Nanobody variants against EutQ

The target is the ethanolamine utilization protein EutQ from Alphaproteobacteria.

Target sequence: MTSTEKTPPRVARFADLSFAPRFAYPEMCEVTEVAGLADRSELAGGFARFRAAEIPWQVRYDELILVLEGQFSVETPEGVLSAGPRDTIWLPAGTPVTYRAEDALVFYSLQPASWASAEGEA

Starting nanobody, numbered sequentially along the chain: QVQLQESGGGLVQPGGSLRLSCAASGLTDSYNAMGWFRQAPGKEREFVAMILFVDDYTDYADSVKGRFTISRDNGKNTVYLQMDSLKPEDTAVYYCAAGVASMGPGGGAATYDSWGQGTQVTVSS

Predicted complex (target, then binder):
């Protein structure tokens, strides 16, 4: 497979996924990307698991978050967005947020998948 | 083969400063983040600071915020940790790590694929 071709269609089996700790706040959030830049995809998606979490961030991408388990909240300058299972949260690029959850599992999708690509690497 | 080499550790009095360096070689294009972790005797390794390559976004553990500054050389693949106002509780082995920031809520997670050998920082009177 060349580095310019998208990877073939596949199933990501949840039981086979390995969650990795978030770089900042690793005790509060683990993530596993199931598709994204490594696939040459324009969008990225994966799962995030939150435990006793209070995580500030500014989103660098357009994002949809589907709550799968527990209760999940996003504080924004315009108010708190609270969601439970099967609810979705929309976050446009540039939104300052604080993610909050005691125990939640979410699926996220976002675009562009390349938001974190290193400038000048090469 | 990715290699990370820390330097700059040492013994310092409370209130003093140290600057740690981490020189990386062999990073592939997929690496987009570096960070510092530390481990005190009898404790689990804990996050200290991180920097993303794309726009030099930084974040810090609450215990060091305002005292430590992570930065990156505009040359390739060297990251620094400026540690000011050091306290005895900052005593630890400090590790440099490099990884790939994943997409996700809260700015991504890094898979820490590469770690340095560590450099000792000791803060004592």
């Amino acid at each position: 497979m060349t580095s310019t071709e998208k990877t073939p269609p596949r199933v990501a089996r949840f039981a086979d996924l390995s969650f990795a700790p978030r770089f900042a706040y690793p005790e509060m959030c683990e993530v596993t990307e199931v598709a994204g830049l490594a696939d040459r995809s324009e969008l990225a998606g994966g799962f995030a698991r939150f435990r006793a979490a209070e995580i500030p961030w500014q989103v660098r991408y357009d994002e949809l978050i589907l709550v799968l388990e527990g209760q999940f909240s996003v504080e924004t300058p315009e108010g708190v967005l609270s969601a439970g299972p099967r609810d979705t949260i929309w976050l446009p690029a540039g939104t300052p947020v604080t993610y909050r959850a005691e125990d939640a599992l979410v699926f996220y999708s976002l675009q562009p998948a390349s938001w974190a690509s290193a400038e000048g690497e090469a | 083969q990715v290699q990370l080499q820390e330097s700059g550790g040492g013994l310092v009095q409370p209130g003093g400063s140290l600057r740690l360096s981490c020189a990386a070689s062999g990073l592939t294009d997929s690496y987009n983040a570096m960070g510092w972790f530390r481990q005190a005797p009898g404790k689990e390794r804990e996050f200290v600071a991180m920097i993303l390559f794309v726009d030099d976004y930084t974040d810090y553990a609450d215990s060091v915020k305002g005292r430590f500054t992570i930065s990156r050389d505009n040359g390739k693949n060297t990251v620094y940790l400026q540690m000011d106002s050091l306290k005895p509780e900052d005593t630890a082995v400090y590790y440099c790590a490099a990884g790939v920031a994943s997409m996700g809520p809260g700015g991504g997670a890094a898979t820490y694929d590469s770690w340095g050998q560590g450099t000792q920082v000791t803060v004592s009177s």

All structures and binding outcomes here come from computation, not measurement.

What do A33V, M103W and T111Y do to the starting design? Together they are expected to enhance affinity, and this variant becomes the incumbent. The start has no reliable placement on EutQ. Now Val33 in CDR1 rests on the target's Phe23, while Trp103 in CDR3 hydrogen-bonds to target Glu63 and lies against a largely hydrophobic patch including Val31, Phe50, Tyr108 and Leu110. Tyr111 makes no lasting contact. The indole is a plausible anchor, though its contribution is not isolated.

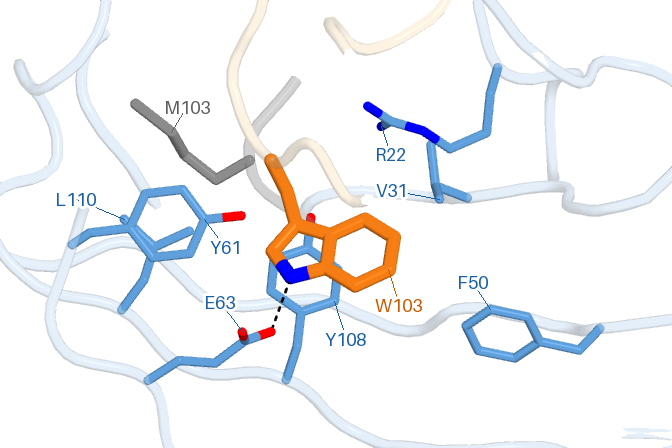
M103W near target Val31, Phe50, Glu63 and Tyr108, with the old side chain gray, the new one orange and target residues blue. Throughout, dashed lines are the polar contacts of just the one model drawn; the discussion ignores those that don't recur across predictions.

How does the incumbent respond to P105I and Y112G in CDR3? The variant is predicted to bind much better and takes over. Pro105 lay against the target's Arg22 and Trp57. Ile105 instead nestles among target Ala48, Phe50, Tyr99 and Tyr108, and its backbone hydrogen-bonds to Arg22, Tyr61 and Glu63. Unlike proline, isoleucine has a backbone NH to donate, and its branched side chain suits this hydrophobic pocket. Binder Trp103 shifts to target Glu33, and Gly112 gives up the tyrosine's contact with target Phe23. Position 105 is the likelier source of the gain.

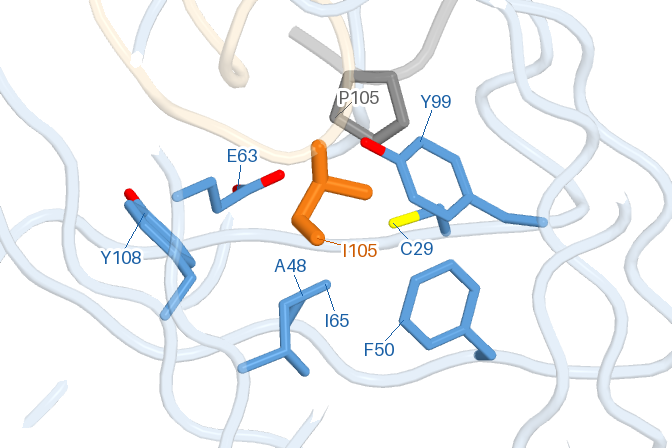
P105I with target Ala48, Phe50, Tyr99 and Tyr108.

What happens with W103L? The calculation strongly disfavors it. Trp103 covers the target's Thr32 and Glu33 and hydrogen-bonds to the latter. Leu103 keeps the Glu33 contact and adds a backbone bond to target Trp115, but loses the rest. Hydrophobicity alone seems insufficient here, with the indole's breadth and perhaps its NH mattering too.

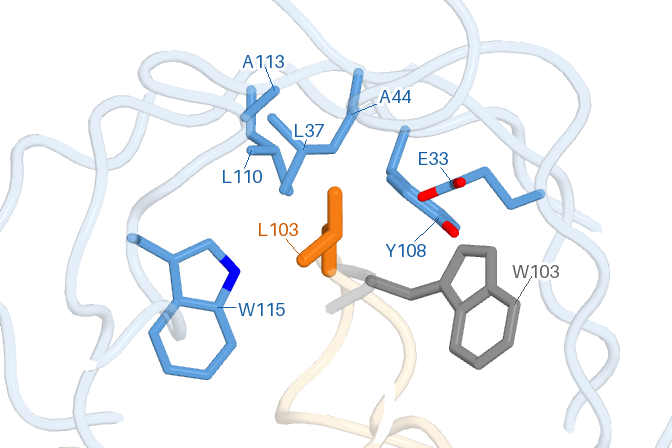
W103L with target Glu33, Tyr108 and Trp115.

How does G35R, at the end of CDR1, fare? It scores far below the incumbent. Gly35 only grazes the target's Phe23, and with arginine the binder has no dependable placement. A long, charged side chain probably cannot fit so close to that ring.

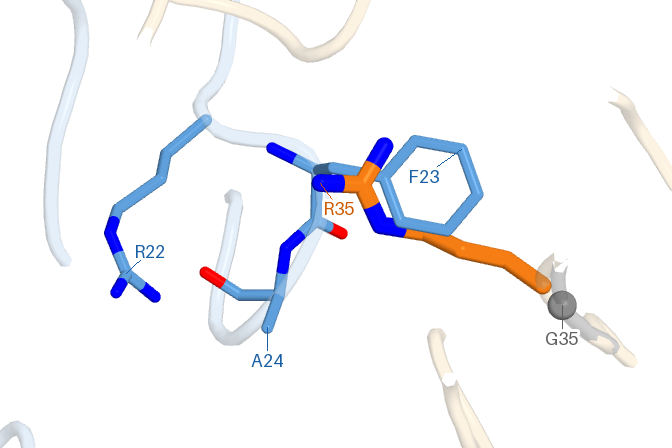
G35R laid onto the earlier design's pose, beside target Arg22, Phe23 and Ala24.

What about Y57R in CDR2 with A110T in CDR3? This is expected to be a much weaker binder. Tyr57 lies against the target's Trp57 and Arg60. Arg57 retains the tryptophan contact but brings its positive charge close to Arg60, a likely source of repulsion. Binder Asp59 also leaves target Tyr25, while Thr110, like the alanine, only skims the surface near target Phe23.

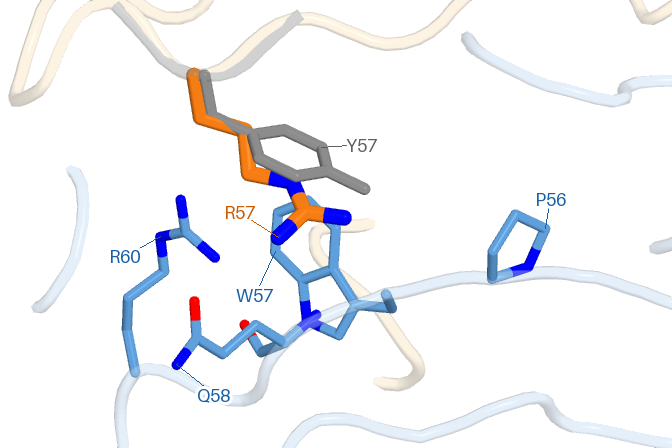
Y57R with target Trp57 and Arg60.

What follows from Y57K, A101T and G104R? They are expected to reduce affinity sharply, and no trustworthy pose remains. Lysine again puts a positive charge at the position facing target Arg60. Ala101 was just brushing target Trp115 and Ala116, and Gly104 sat close to Tyr61, Glu63, Tyr108 and Leu110, where arginine may have no room. The three effects cannot be separated.

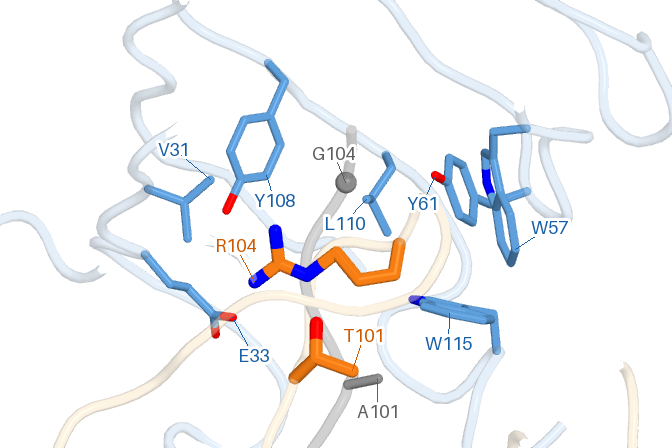
G104R and A101T with target Tyr61, Tyr108, Leu110 and Trp115.

How do G35A, Y57F and I105L compare with the incumbent? The variant is predicted to bind far worse. Ala35 presses on target Phe23, Phe57 keeps the tyrosine's partners, and Leu105 retains its backbone bonds while trading target Ala48 for Ile65. Hydrogen bonds from binder Ser102 to target Trp115 and from binder Trp103 to target Glu33 disappear. These modest differences do not readily explain so large a drop.

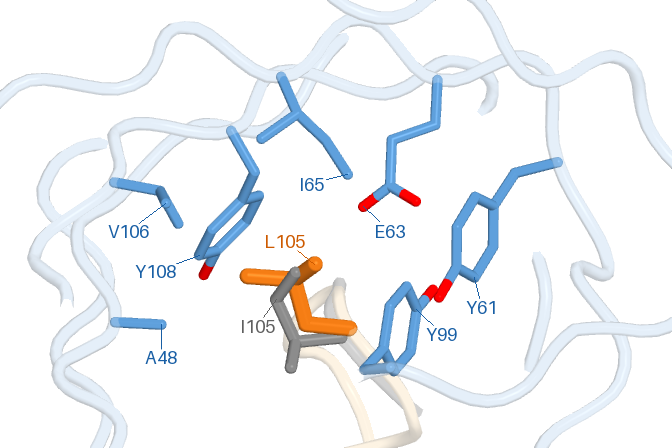
I105L with target Ala48, Ile65, Tyr99 and Tyr108.

What is the effect of G99S, A101L and S102N, all in CDR3? The calculation favors them, making this the new incumbent. Ser99 and Leu101 both settle against the target's Phe23, which Gly99 had hardly reached, and framework Phe47 gains contact with target Tyr25. Asn102 loses the serine's backbone bond to target Trp115, and binder Trp103 loses its bond to Glu33. Fuller enclosure of Phe23 may outweigh those losses.

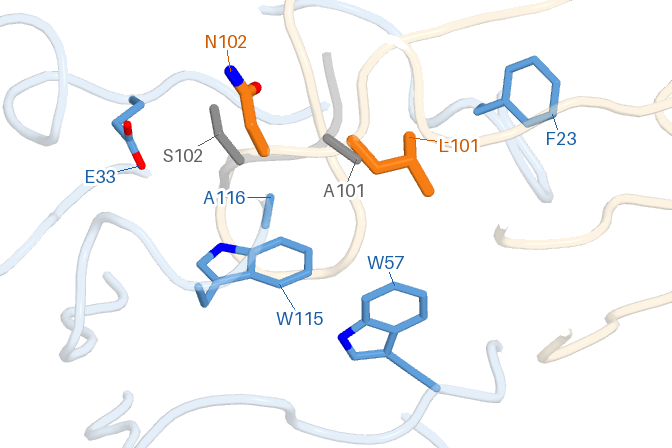
S102N and A101L with target Phe23, Glu33 and Trp115.

Where do N32R, Y57L and Y111S leave the design? It scores well below the incumbent, by a large margin. Arg32 in CDR1 gains a salt bridge with target Glu121. However, Leu57 cannot make the hydrogen bond that Tyr57 now forms with the backbone of target Trp57, and Ser111 abandons the tyrosine's contacts with target Pro21, Phe23 and Pro26. Binder Asp59 also loses target Tyr25. A salt bridge near the target's tail apparently cannot repay all this.

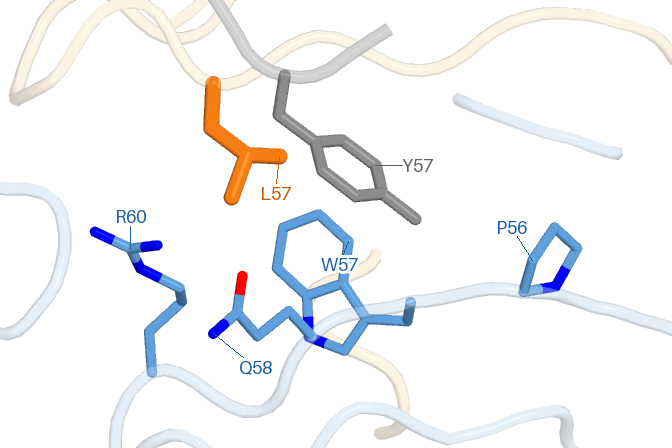
Y57L with target Pro56, Trp57 and Arg60.

What does Y57Q do alone? Predicted affinity is about the same, and the incumbent stays. Glutamine gives up the ring's packing and the bond to target Trp57's backbone, but hydrogen-bonds to target Arg60, while binder Trp103 regains its bond to Glu33. A ring thus seems dispensable here if a neutral polar group finds a partner.

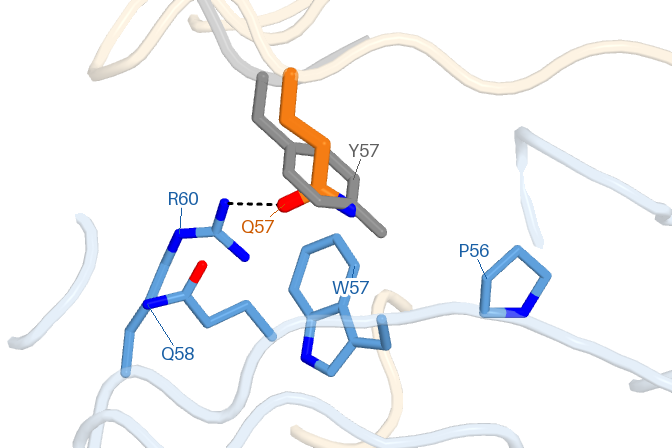
Y57Q with target Trp57, Gln58 and Arg60.

How does the pair W103M and I105P perform? It is expected to be a weaker binder. Met103 adds a backbone bond to target Tyr108 but, of the tryptophan's partners Val31, Thr32 and Glu33, keeps only the last. Pro105 stays in the pocket, yet loses target Phe50 and the backbone bonds to Arg22 and Tyr61. This fits the idea that isoleucine serves through both side chain and backbone.

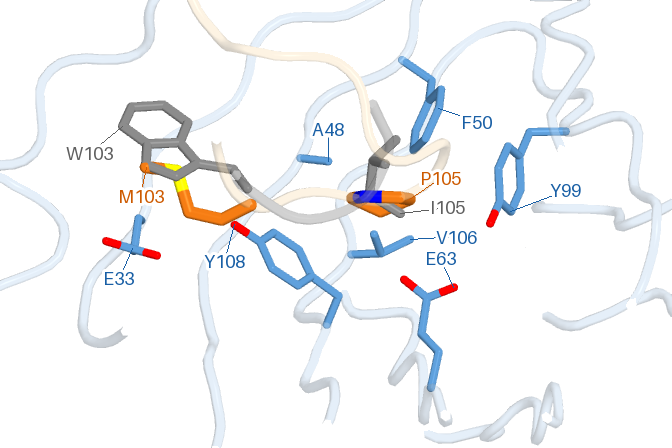
I105P and W103M with target Glu33, Phe50, Tyr99 and Tyr108.

What if Y57Q is combined with S99F? The combination is heavily disfavored by the calculation. Gln57 again bonds to target Arg60, but Phe99 makes less contact with target Phe23 than serine did. Binder Val33 loses Phe23 too, and the salt bridge from binder Asp55 to Arg60 breaks. Since Y57Q alone made little difference, S99F is the probable cause, its bulk perhaps crowding the space around Phe23.

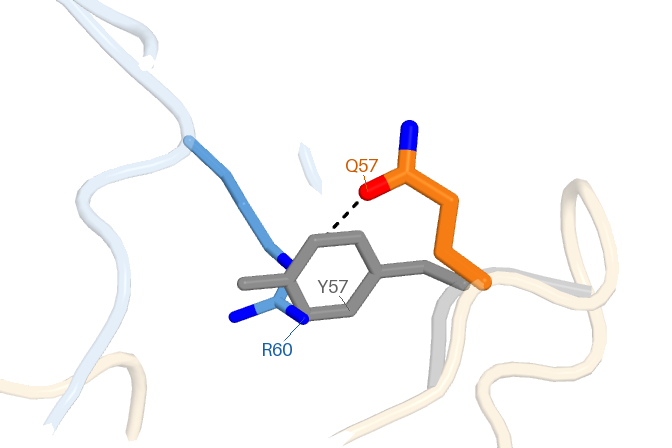
Y57Q beside target Arg60, with the old binder laid onto the new pose.

What comes of S99G, N102S and W103M? The variant is predicted to bind worse. Gly99 loosens its hold on target Phe23, Ser102 recovers the backbone bond to target Trp115, and Met103 reaches the same residues as tryptophan. Elsewhere, binder Ile105 loses target Ala48 and Tyr108, and binder Phe47 loses Tyr25. The loop gains backbone bonds, but these seem not to offset the looser packing.

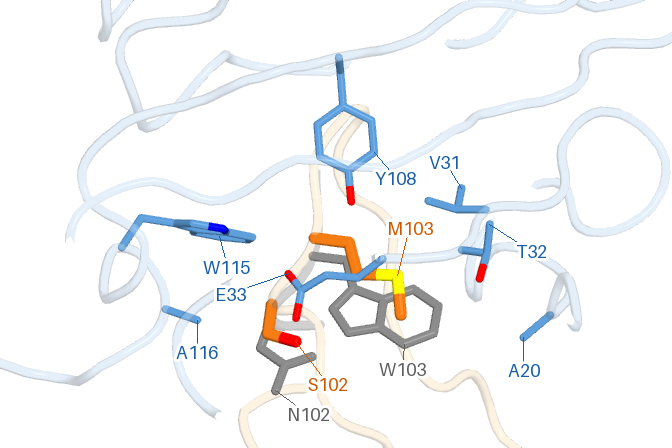
W103M and N102S with target Val31, Thr32, Glu33 and Trp115.

How does CDR2 respond to L52I, Y57E and D59E? These changes are expected to reduce affinity greatly. Ile52 moves from target Arg60 to Trp57. Glu57 touches Arg60 without forming a salt bridge and loses the tyrosine's hold on target Trp57. Glu59 forfeits the aspartate's hydrogen bond and packing with target Tyr25, perhaps because it is one carbon longer. An opposite charge near Arg60 does not guarantee a gain.

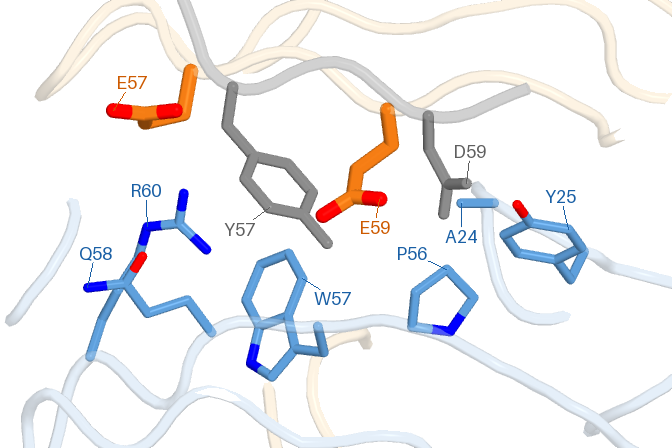
D59E and Y57E with target Tyr25, Trp57 and Arg60.

What do D59I, A97F and W103S yield? The result scores far below the incumbent, with no credible placement. Isoleucine cannot repeat Asp59's hydrogen bond to target Tyr25, and serine is too small to span target Val31 to Glu33 as Trp103 does. Ala97 in CDR3 already meets target Phe23, so a ring there may collide with it. Any of these could contribute.

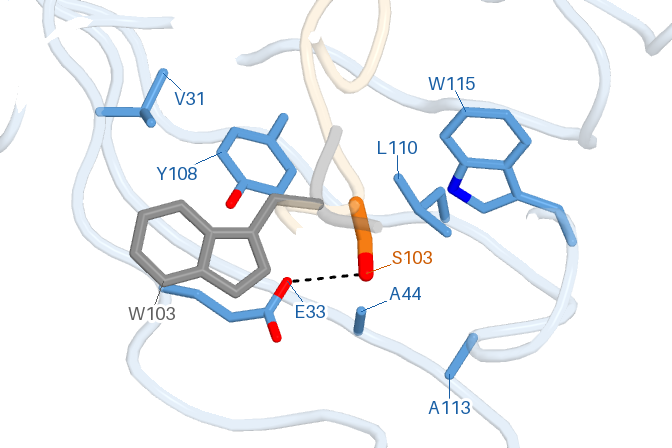
W103S with target Val31, Glu33 and Trp115.

What does L52Y in CDR2 bring? It is expected to be a stronger binder and becomes the incumbent. Tyr52 keeps the leucine's contact with target Arg60 and also reaches Glu119 in a target helix, packing against it and forming a hydrogen bond. As the only change, it earns the credit, probably because the ring preserves the packing while the hydroxyl suits the carboxylate.

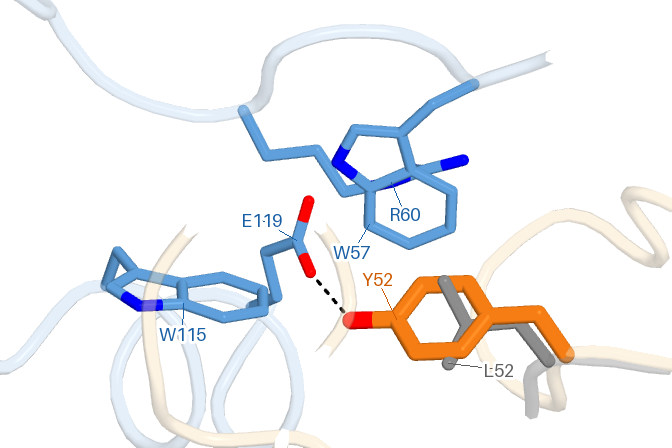
L52Y with target Trp57, Arg60 and Glu119.

How do D59L, L101I and G106D fare? The variant is predicted to bind much worse. Leu59 leaves target Tyr25 for Pro56 and Trp57, and Ile101 turns to target Phe23 from Trp57, where the leucine now sits. Asp106 in CDR3 finds no stable partner, whereas glycine lightly touched target Arg22, Trp57 and Tyr61. Binder Tyr52 and Val54 both lose target Glu119, suggesting that the disturbance spreads across the interface.

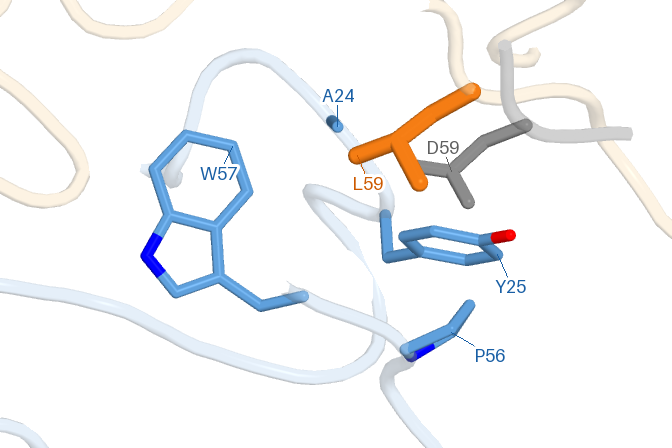
D59L with target Tyr25, Pro56 and Trp57.

What results from I105F, Y111V and G112W? The calculation strongly disfavors them, and the binder adopts a different pose. Phe105 keeps target Ala48 and Tyr108 but loses Phe50, Tyr99 and the backbone bond to Arg22, reaching Val31 and Glu63 instead. Val111 retains only target Phe23 of the tyrosine's partners, and Trp112 finds no regular contact. The pocket may fit a ring poorly, though the smaller side chain at 111 could matter as much.

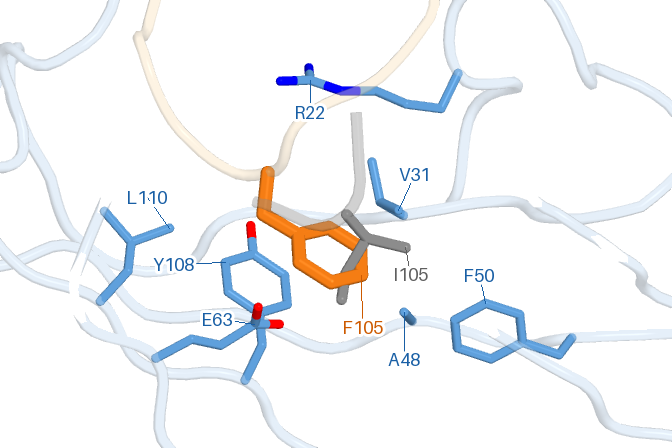
I105F with target Val31, Ala48, Phe50 and Tyr108.

The best design overall is the L52Y variant, which carries A33V, L52Y, G99S, A101L, S102N, M103W, P105I, T111Y and Y112G. It is predicted to bind far better than the start, and its modelled interface is well defined.

Final sequence: QVQLQESGGGLVQPGGSLRLSCAASGLTDSYNVMGWFRQAPGKEREFVAMIYFVDDYTDYADSVKGRFTISRDNGKNTVYLQMDSLKPEDTAVYYCAASVLNWGIGGGAAYGDSWGQGTQVTVSS

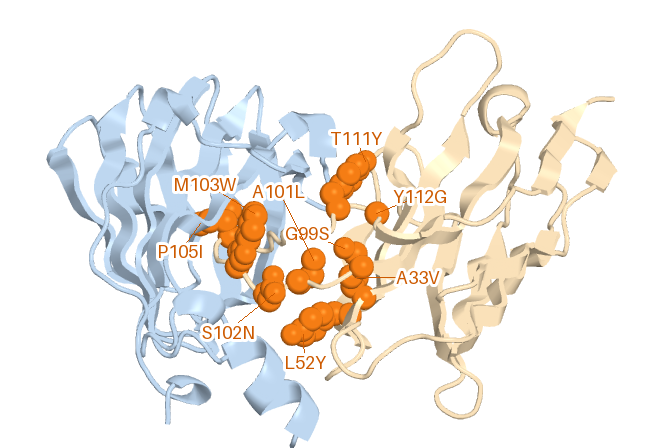
The final complex, with the target pale blue, the binder pale orange and side chains that differ from the start as orange spheres.

The predictions favor a binder whose CDR3 places isoleucine at 105 among target Ala48, Phe50, Tyr99 and Tyr108, with its backbone bonded to Arg22 and Tyr61. Beside it they favor glycine at 104 and a broad tryptophan at 103, covering target Val31 to Glu33. The target's Phe23 is best enclosed by small binder residues (Val33, Gly35, Ala97 and Ser99) and bordered by Phe37, Met50 and Tyr111, while binder Phe47 and Asp59 hold target Tyr25. In CDR2, the calculations prefer tyrosine at 52 to reach target Glu119, and tyrosine or glutamine at 57, with Asp55 pairing with target Arg60.

They argue against bulk at binder positions 35 and 99 and against shrinking Trp103. With less certainty, since these changes came in groups, they also disfavor large residues at 97 and 104, positive charge at 57, and replacing Asp59, Ile105 or Tyr111.